Q: What surface of the target does the binder cover?

A: A largely hydrophobic, helical face of a STAS domain-containing protein from Glaciecola, along with neighboring loops and strands. All structures and outcomes here come from computer models of the complex, not from measurement.

Q: The target is MKPNPILKLPAELTISEVSEFKSEFIAYIDDNEEIILDGSEVNRIDTVGIQLLLSALMYVSKQKKSYIWHTPSSIIYQSVKQLGMKGFSF

The starting minibinder is SPLDFMKMSLKEIKELLTSMTDNMLKNAKELGLSEKRKNKLRDFYKKVKKAKSKEEVGEITMDHVNDLIDDPQLKRIKKKAQKILEAQ

How does a variant with M62Q, L68D and I69Y fare?

A: These positions lie in binder helix 3, where Met62 rests on target Ser55 and Ala56, Leu68 on Val48, and Ile69 on Val18, Ser19 and Lys22. The variant ranks far worse than the start, and the model cannot place it reliably. Putting a charge against Val48 may be costly, but no mutation is isolated.

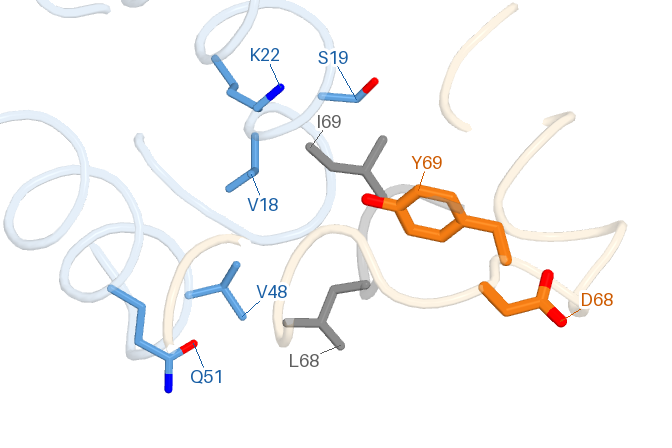
I69Y and L68D, overlaid on the earlier pose near target Val18, Ser19, Lys22 and Val48, with old side chains gray, new ones orange and target residues blue. Dashes in these pictures mark polar contacts in a single prediction; some don't hold up in repeat predictions, and the text doesn't count them.

Q: What about T21D with I69N?

A: Thr21, in binder helix 1, grazes target Gln51, and Ile69 lies as before. The ranking holds about level, so the start remains the running best. Asp21 has no lasting contact and Asn69 keeps only Ser19, suggesting that isoleucine is not essential here.

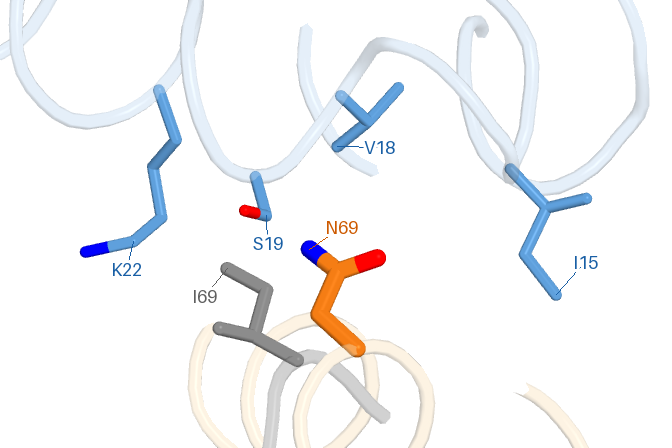
I69N beside target Val18, Ser19 and Lys22.

Q: And F5Y with F44R?

A: Phe5, in the binder's opening loop, packs against target Leu53, Leu54 and Leu57 and hydrogen-bonds through the backbone with Tyr67. Binder Phe44, in helix 2, skims Gln51. The pair ranks far worse. The pose shifts, Tyr5 meets Leu54, Leu57 and Met58, and Arg44 finds no steady partner. A hydroxyl may suit this leucine patch poorly, or losing Phe44 may disturb the binder's fold.

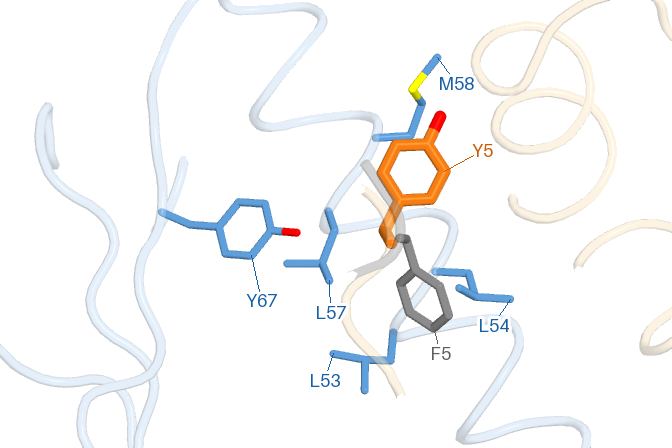
F5Y among target Leu53, Leu54, Leu57, Met58 and Tyr67.

Q: What do F5M, I13F and I69Y do?

A: Besides binder Phe5 and Ile69, they replace Ile13 of helix 1, which touches target Leu54 and Met58. This variant also ranks far worse. No dependable pose emerges, so contacts cannot explain it.

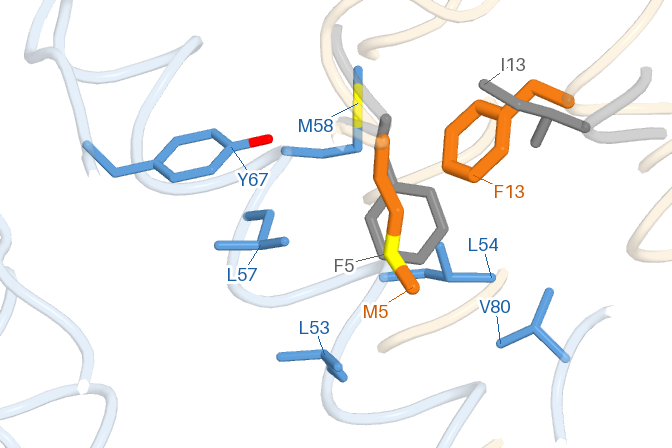
F5M and I13F near target Leu53, Leu54, Leu57 and Met58.

Q: How about E15K, L16F and I69K?

A: In binder helix 1, Glu15 has no regular contact, while Leu16 sits on target Val80 and Gly84. With Ile69 also replaced, the design ranks far worse. Lys15 stays free, Phe16 meets Ile50 and Val80, and Lys69 keeps only Ser19. Binder Met20 loses Ile50 and Leu68 loses Val48, so the larger ring may be displacing useful packing.

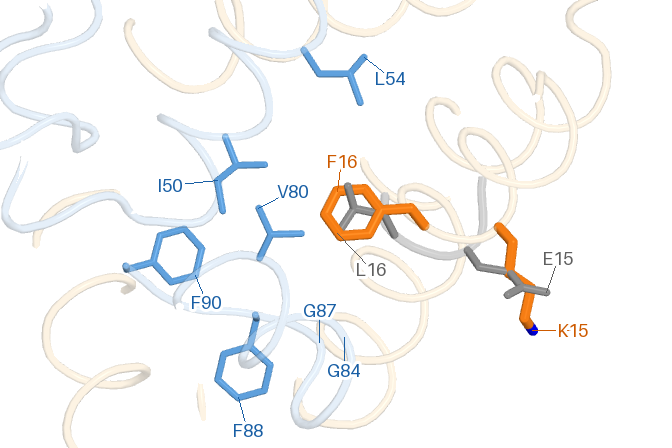
L16F and E15K near target Ile50, Val80 and Gly84.

Q: What happens with E55T, E59Q and N66H?

A: In binder helix 3, Glu55 brushes target Lys62, Glu59 forms a salt bridge with it, and Asn66 hydrogen-bonds to Lys22. Together the mutations rank far worse. Thr55 packs on Lys62, but Gln59 and His66 hardly reach their lysines. Losing both polar links is a plausible cause.

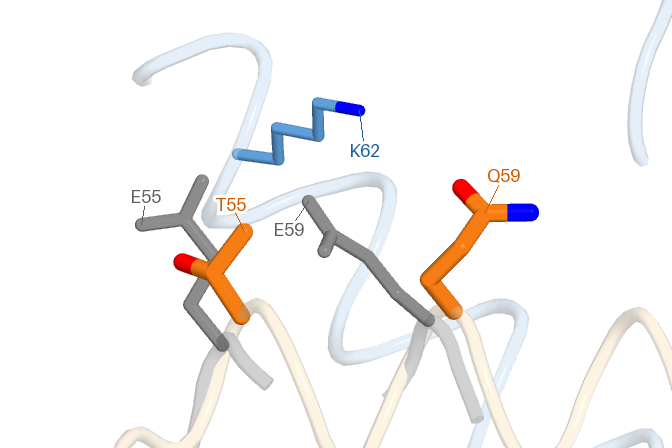
E59Q and E55T beside target Lys62.

Q: And K78H alone?

A: Lys78, in binder helix 4, only skirts target Ser16 and Ser19. The variant ranks better and becomes the running best. His78 packs against Ile15 and Val48, where a mostly neutral ring probably fits better than a charged chain. Binder Asn23 also gains a hydrogen bond to the Leu83 backbone, and binder Glu86 a salt bridge with Arg44.

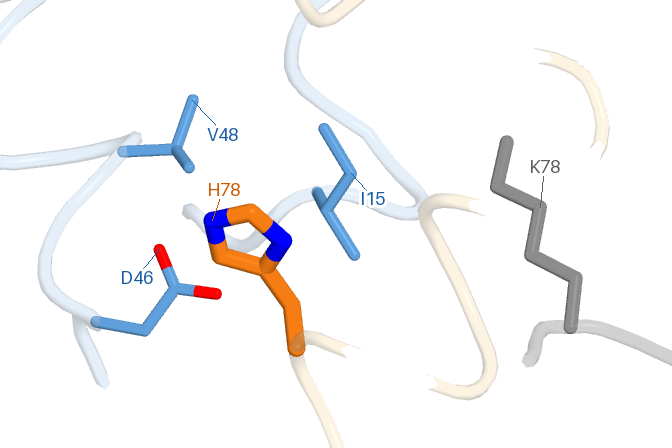
K78H near target Ile15 and Val48, with the old binder overlaid on the new pose.

Q: What does adding E15R and K54R do?

A: Binder Glu15 is unengaged, and Lys54 of helix 3 leans on target Met58. The ranking is about the same, and neither mutation is kept. Arg15 remains free and Arg54 still meets Met58, as expected of a conservative swap.

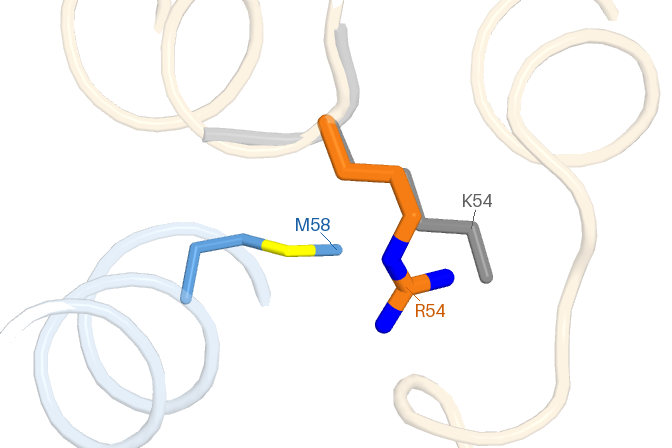
K54R beside target Met58.

Q: How do L3D and L16F compare?

A: Binder Leu3, in the opening loop, and Leu16 both touch target Val80. The pair ranks worse than the running best. Asp3 lies against Trp69, Phe16 moves to Ile50 and Gly84, and binder Leu17 loses Leu54. Binder Phe5 picks up Val80, but apparently cannot make up for the two leucines.

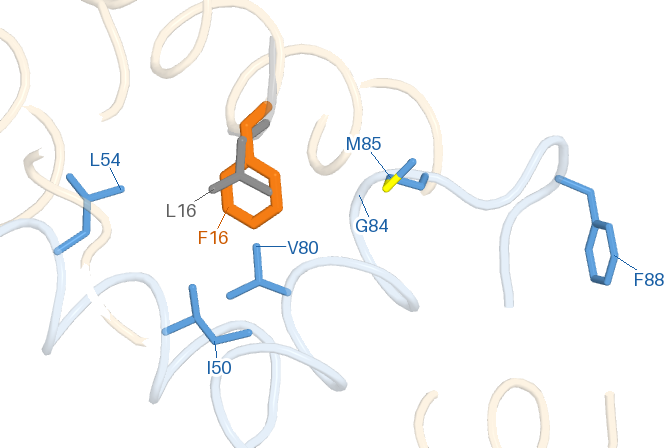
L16F near target Ile50, Val80 and Gly84.

Q: And P2N?

A: Binder Pro2 rests on target Pro72. The ranking hardly moves, and proline stays. Asn2 keeps that contact and adds Trp69, so this terminal position seems tolerant.

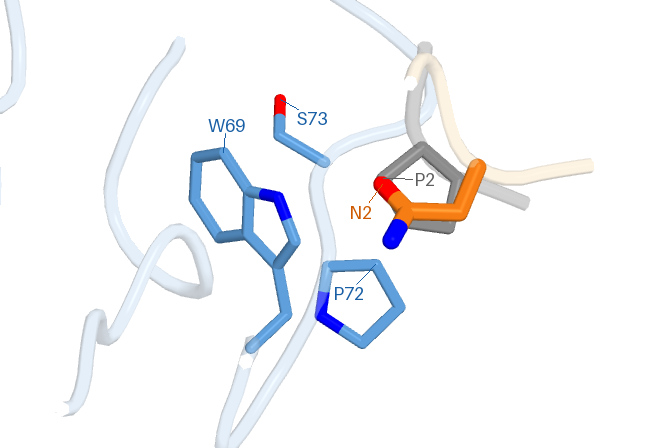
P2N beside target Trp69 and Pro72.

Q: What about Q82K?

A: Gln82, in binder helix 4, lightly touches target Arg44 and Asp46. The variant ranks about equal and is set aside. Lys82 brings positive charge near Arg44 and the salt bridge from binder Glu86 disappears, perhaps offset by binder His78 reaching Thr14.

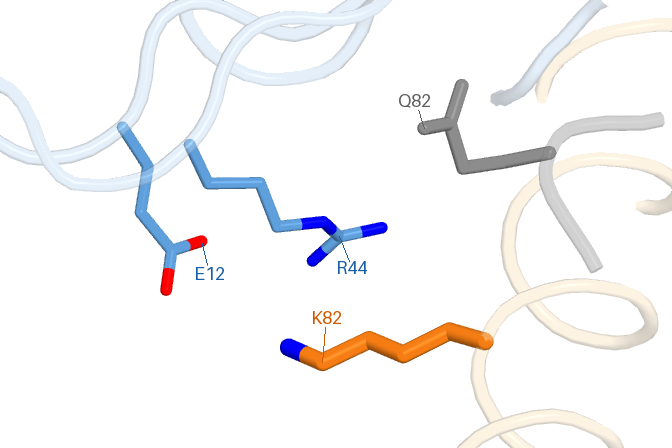
Q82K near target Glu12 and Arg44, with the old binder overlaid on the new pose.

Q: What comes of M62F, K75R and H78R?

A: Binder Met62 now contacts target Lys22, Leu52, Ser55 and Ala56. In binder helix 4, Lys75 touches Ile15, and His78 touches Ile15 and Val48. The result ranks far worse. Phe62 gains Ile26 but loses Leu52 and Ala56, Arg75 drifts free, and Arg78 leaves Val48 and approaches Arg44, whose salt bridge breaks. Poorer packing and charge repulsion may both contribute.

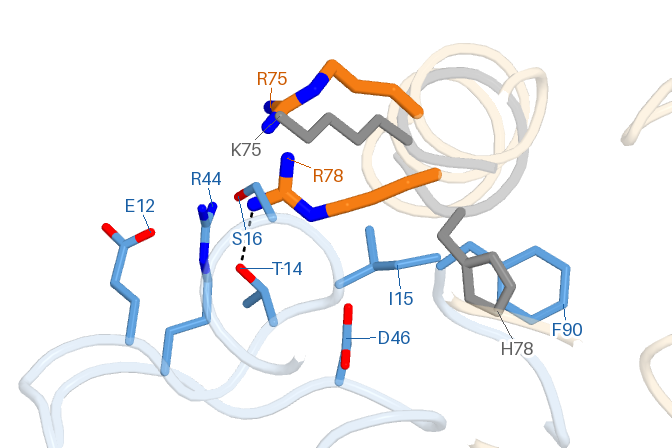
H78R and K75R near target Thr14, Ile15 and Arg44.

Q: And H78F alone?

A: It replaces the binder histidine lying on target Ile15 and Val48. The two rank about alike, so histidine stays. Phe78 keeps both contacts and adds Thr47, suggesting that a ring matters more here than histidine's polarity.

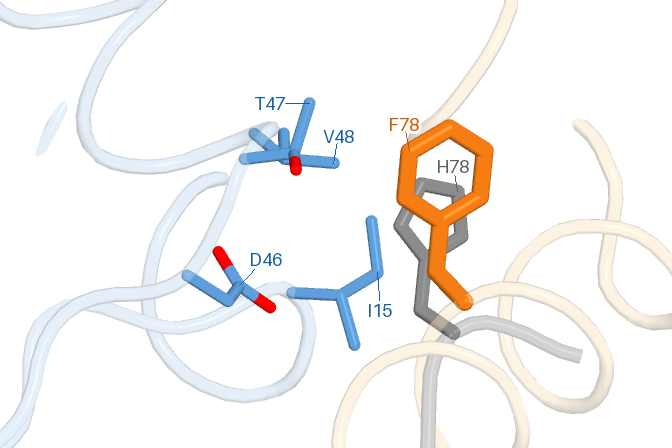
H78F against target Ile15, Thr47 and Val48.

Q: How about L16F, E59R and K75R?

A: Binder Leu16 touches target Val80, Glu59 pairs with Lys62, and Lys75 lies on Ile15. This combination ranks worse. Arg75 holds Ile15, but Arg59 loses the salt bridge. Phe16 spreads over Ile50, Val80, Leu83 and Gly84, while binder Met20 again loses Ile50. Every variant with Phe16 ranks lower, hinting at crowding, though it never appears alone.

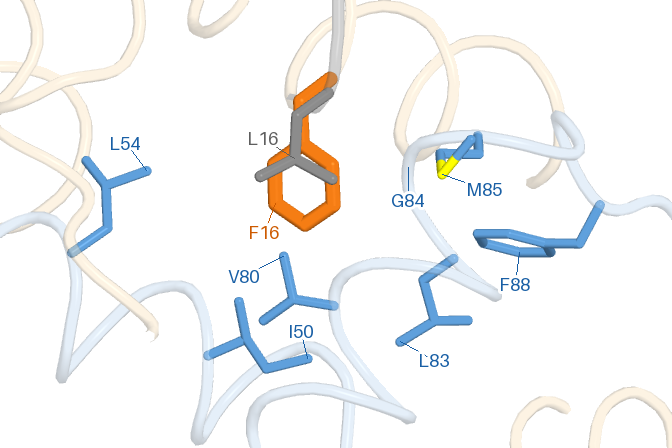
L16F among target Ile50, Val80, Leu83 and Gly84.

Q: What about S19N with L85I?

A: Ser19, in binder helix 1, hydrogen-bonds to the backbone of target Gly84, while Leu85 of helix 4 has no stable contact. The variant ranks better, and both mutations join the running best. Asn19 keeps the bond and also reaches Lys86, and Ile85 packs against Phe88 and Phe90. Either may help by holding the target's tail, and the binder's opening loop gains backbone bonds too.

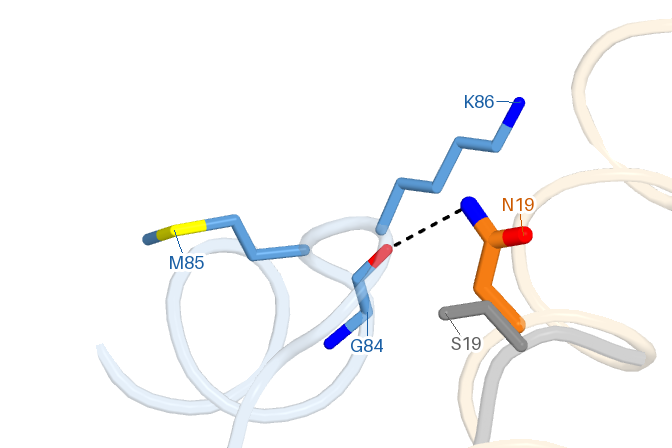
S19N beside target Gly84, Met85 and Lys86.

Q: And E55N, Q82N and A87S?

A: Here binder Glu55 forms a salt bridge with target Lys62, Gln82 lies against Arg44, and Ala87 of helix 4 makes no steady contact. The trio ranks better and is carried forward. Asn55 still packs on Lys62, Ser87 stays free, and Asn82 hydrogen-bonds to Asp46. That bond may outweigh the lost salt bridge and some backbone bonds lost elsewhere, though its effect is not isolated.

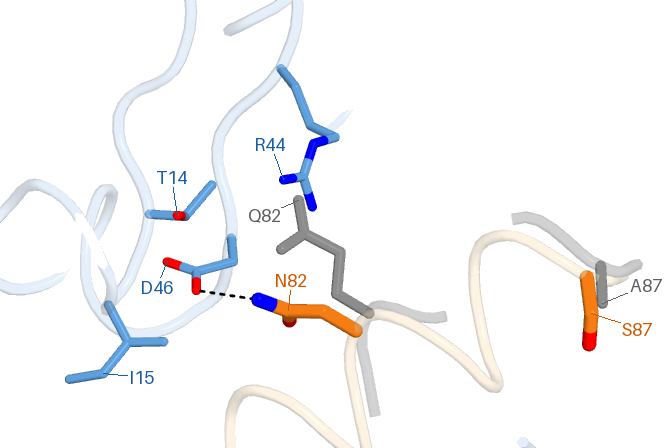
Q82N and A87S near target Arg44 and Asp46.

Q: What do D4S and E86D do?

A: Binder Asp4 hydrogen-bonds to target Tyr67, and Glu86 forms a salt bridge with Arg44. The ranking is essentially unchanged, and neither is kept. Ser4 lets go of Tyr67, a seemingly dispensable link, while the shorter Asp86 preserves the bridge.

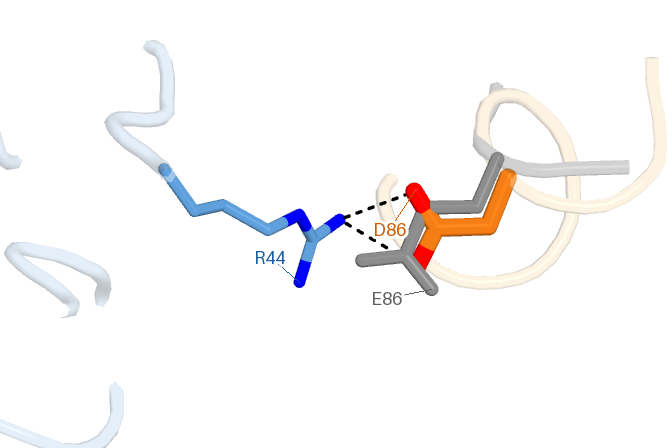
E86D beside target Arg44.

Q: Which design is best overall?

A: The one carrying S19N, E55N, K78H, Q82N, L85I and A87S. It ranks far better than the start, with a confidently predicted interface.

Its sequence is SPLDFMKMSLKEIKELLTNMTDNMLKNAKELGLSEKRKNKLRDFYKKVKKAKSKNEVGEITMDHVNDLIDDPQLKRIHKKANKIIESQ

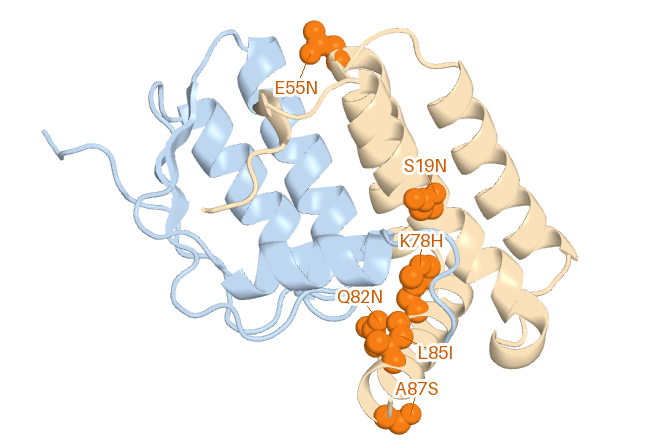
The final complex, with the target pale blue, the binder pale orange and side chains that differ from the start as orange spheres.

Q: What does this target want from a binder?

A: The predictions favor a hydrophobic center: binder Phe5 on target Leu53, Leu54 and Leu57, Leu3 and Leu16 on Val80, Met20 on Ile50, Met62 on Leu52 and Ala56, and Leu68 on Val48. They also favor a ring at binder position 78 against Ile15 and Val48, and a nonpolar side chain such as Ile85 against Phe88 and Phe90.

Around that center, the models pair binder Glu59 with target Lys62, and an acid at binder position 86 with Arg44. Binder Asn66 bonds to Lys22, Asn82 to Asp46, and Asn19 and Asn23 to the backbone near the target's tail.

Mostly on the evidence of combined mutations, the predictions argue against phenylalanine at binder position 16, replacing Phe5 or Met62, acids at 3 or 68, arginine at 78, and removing the charge at 59.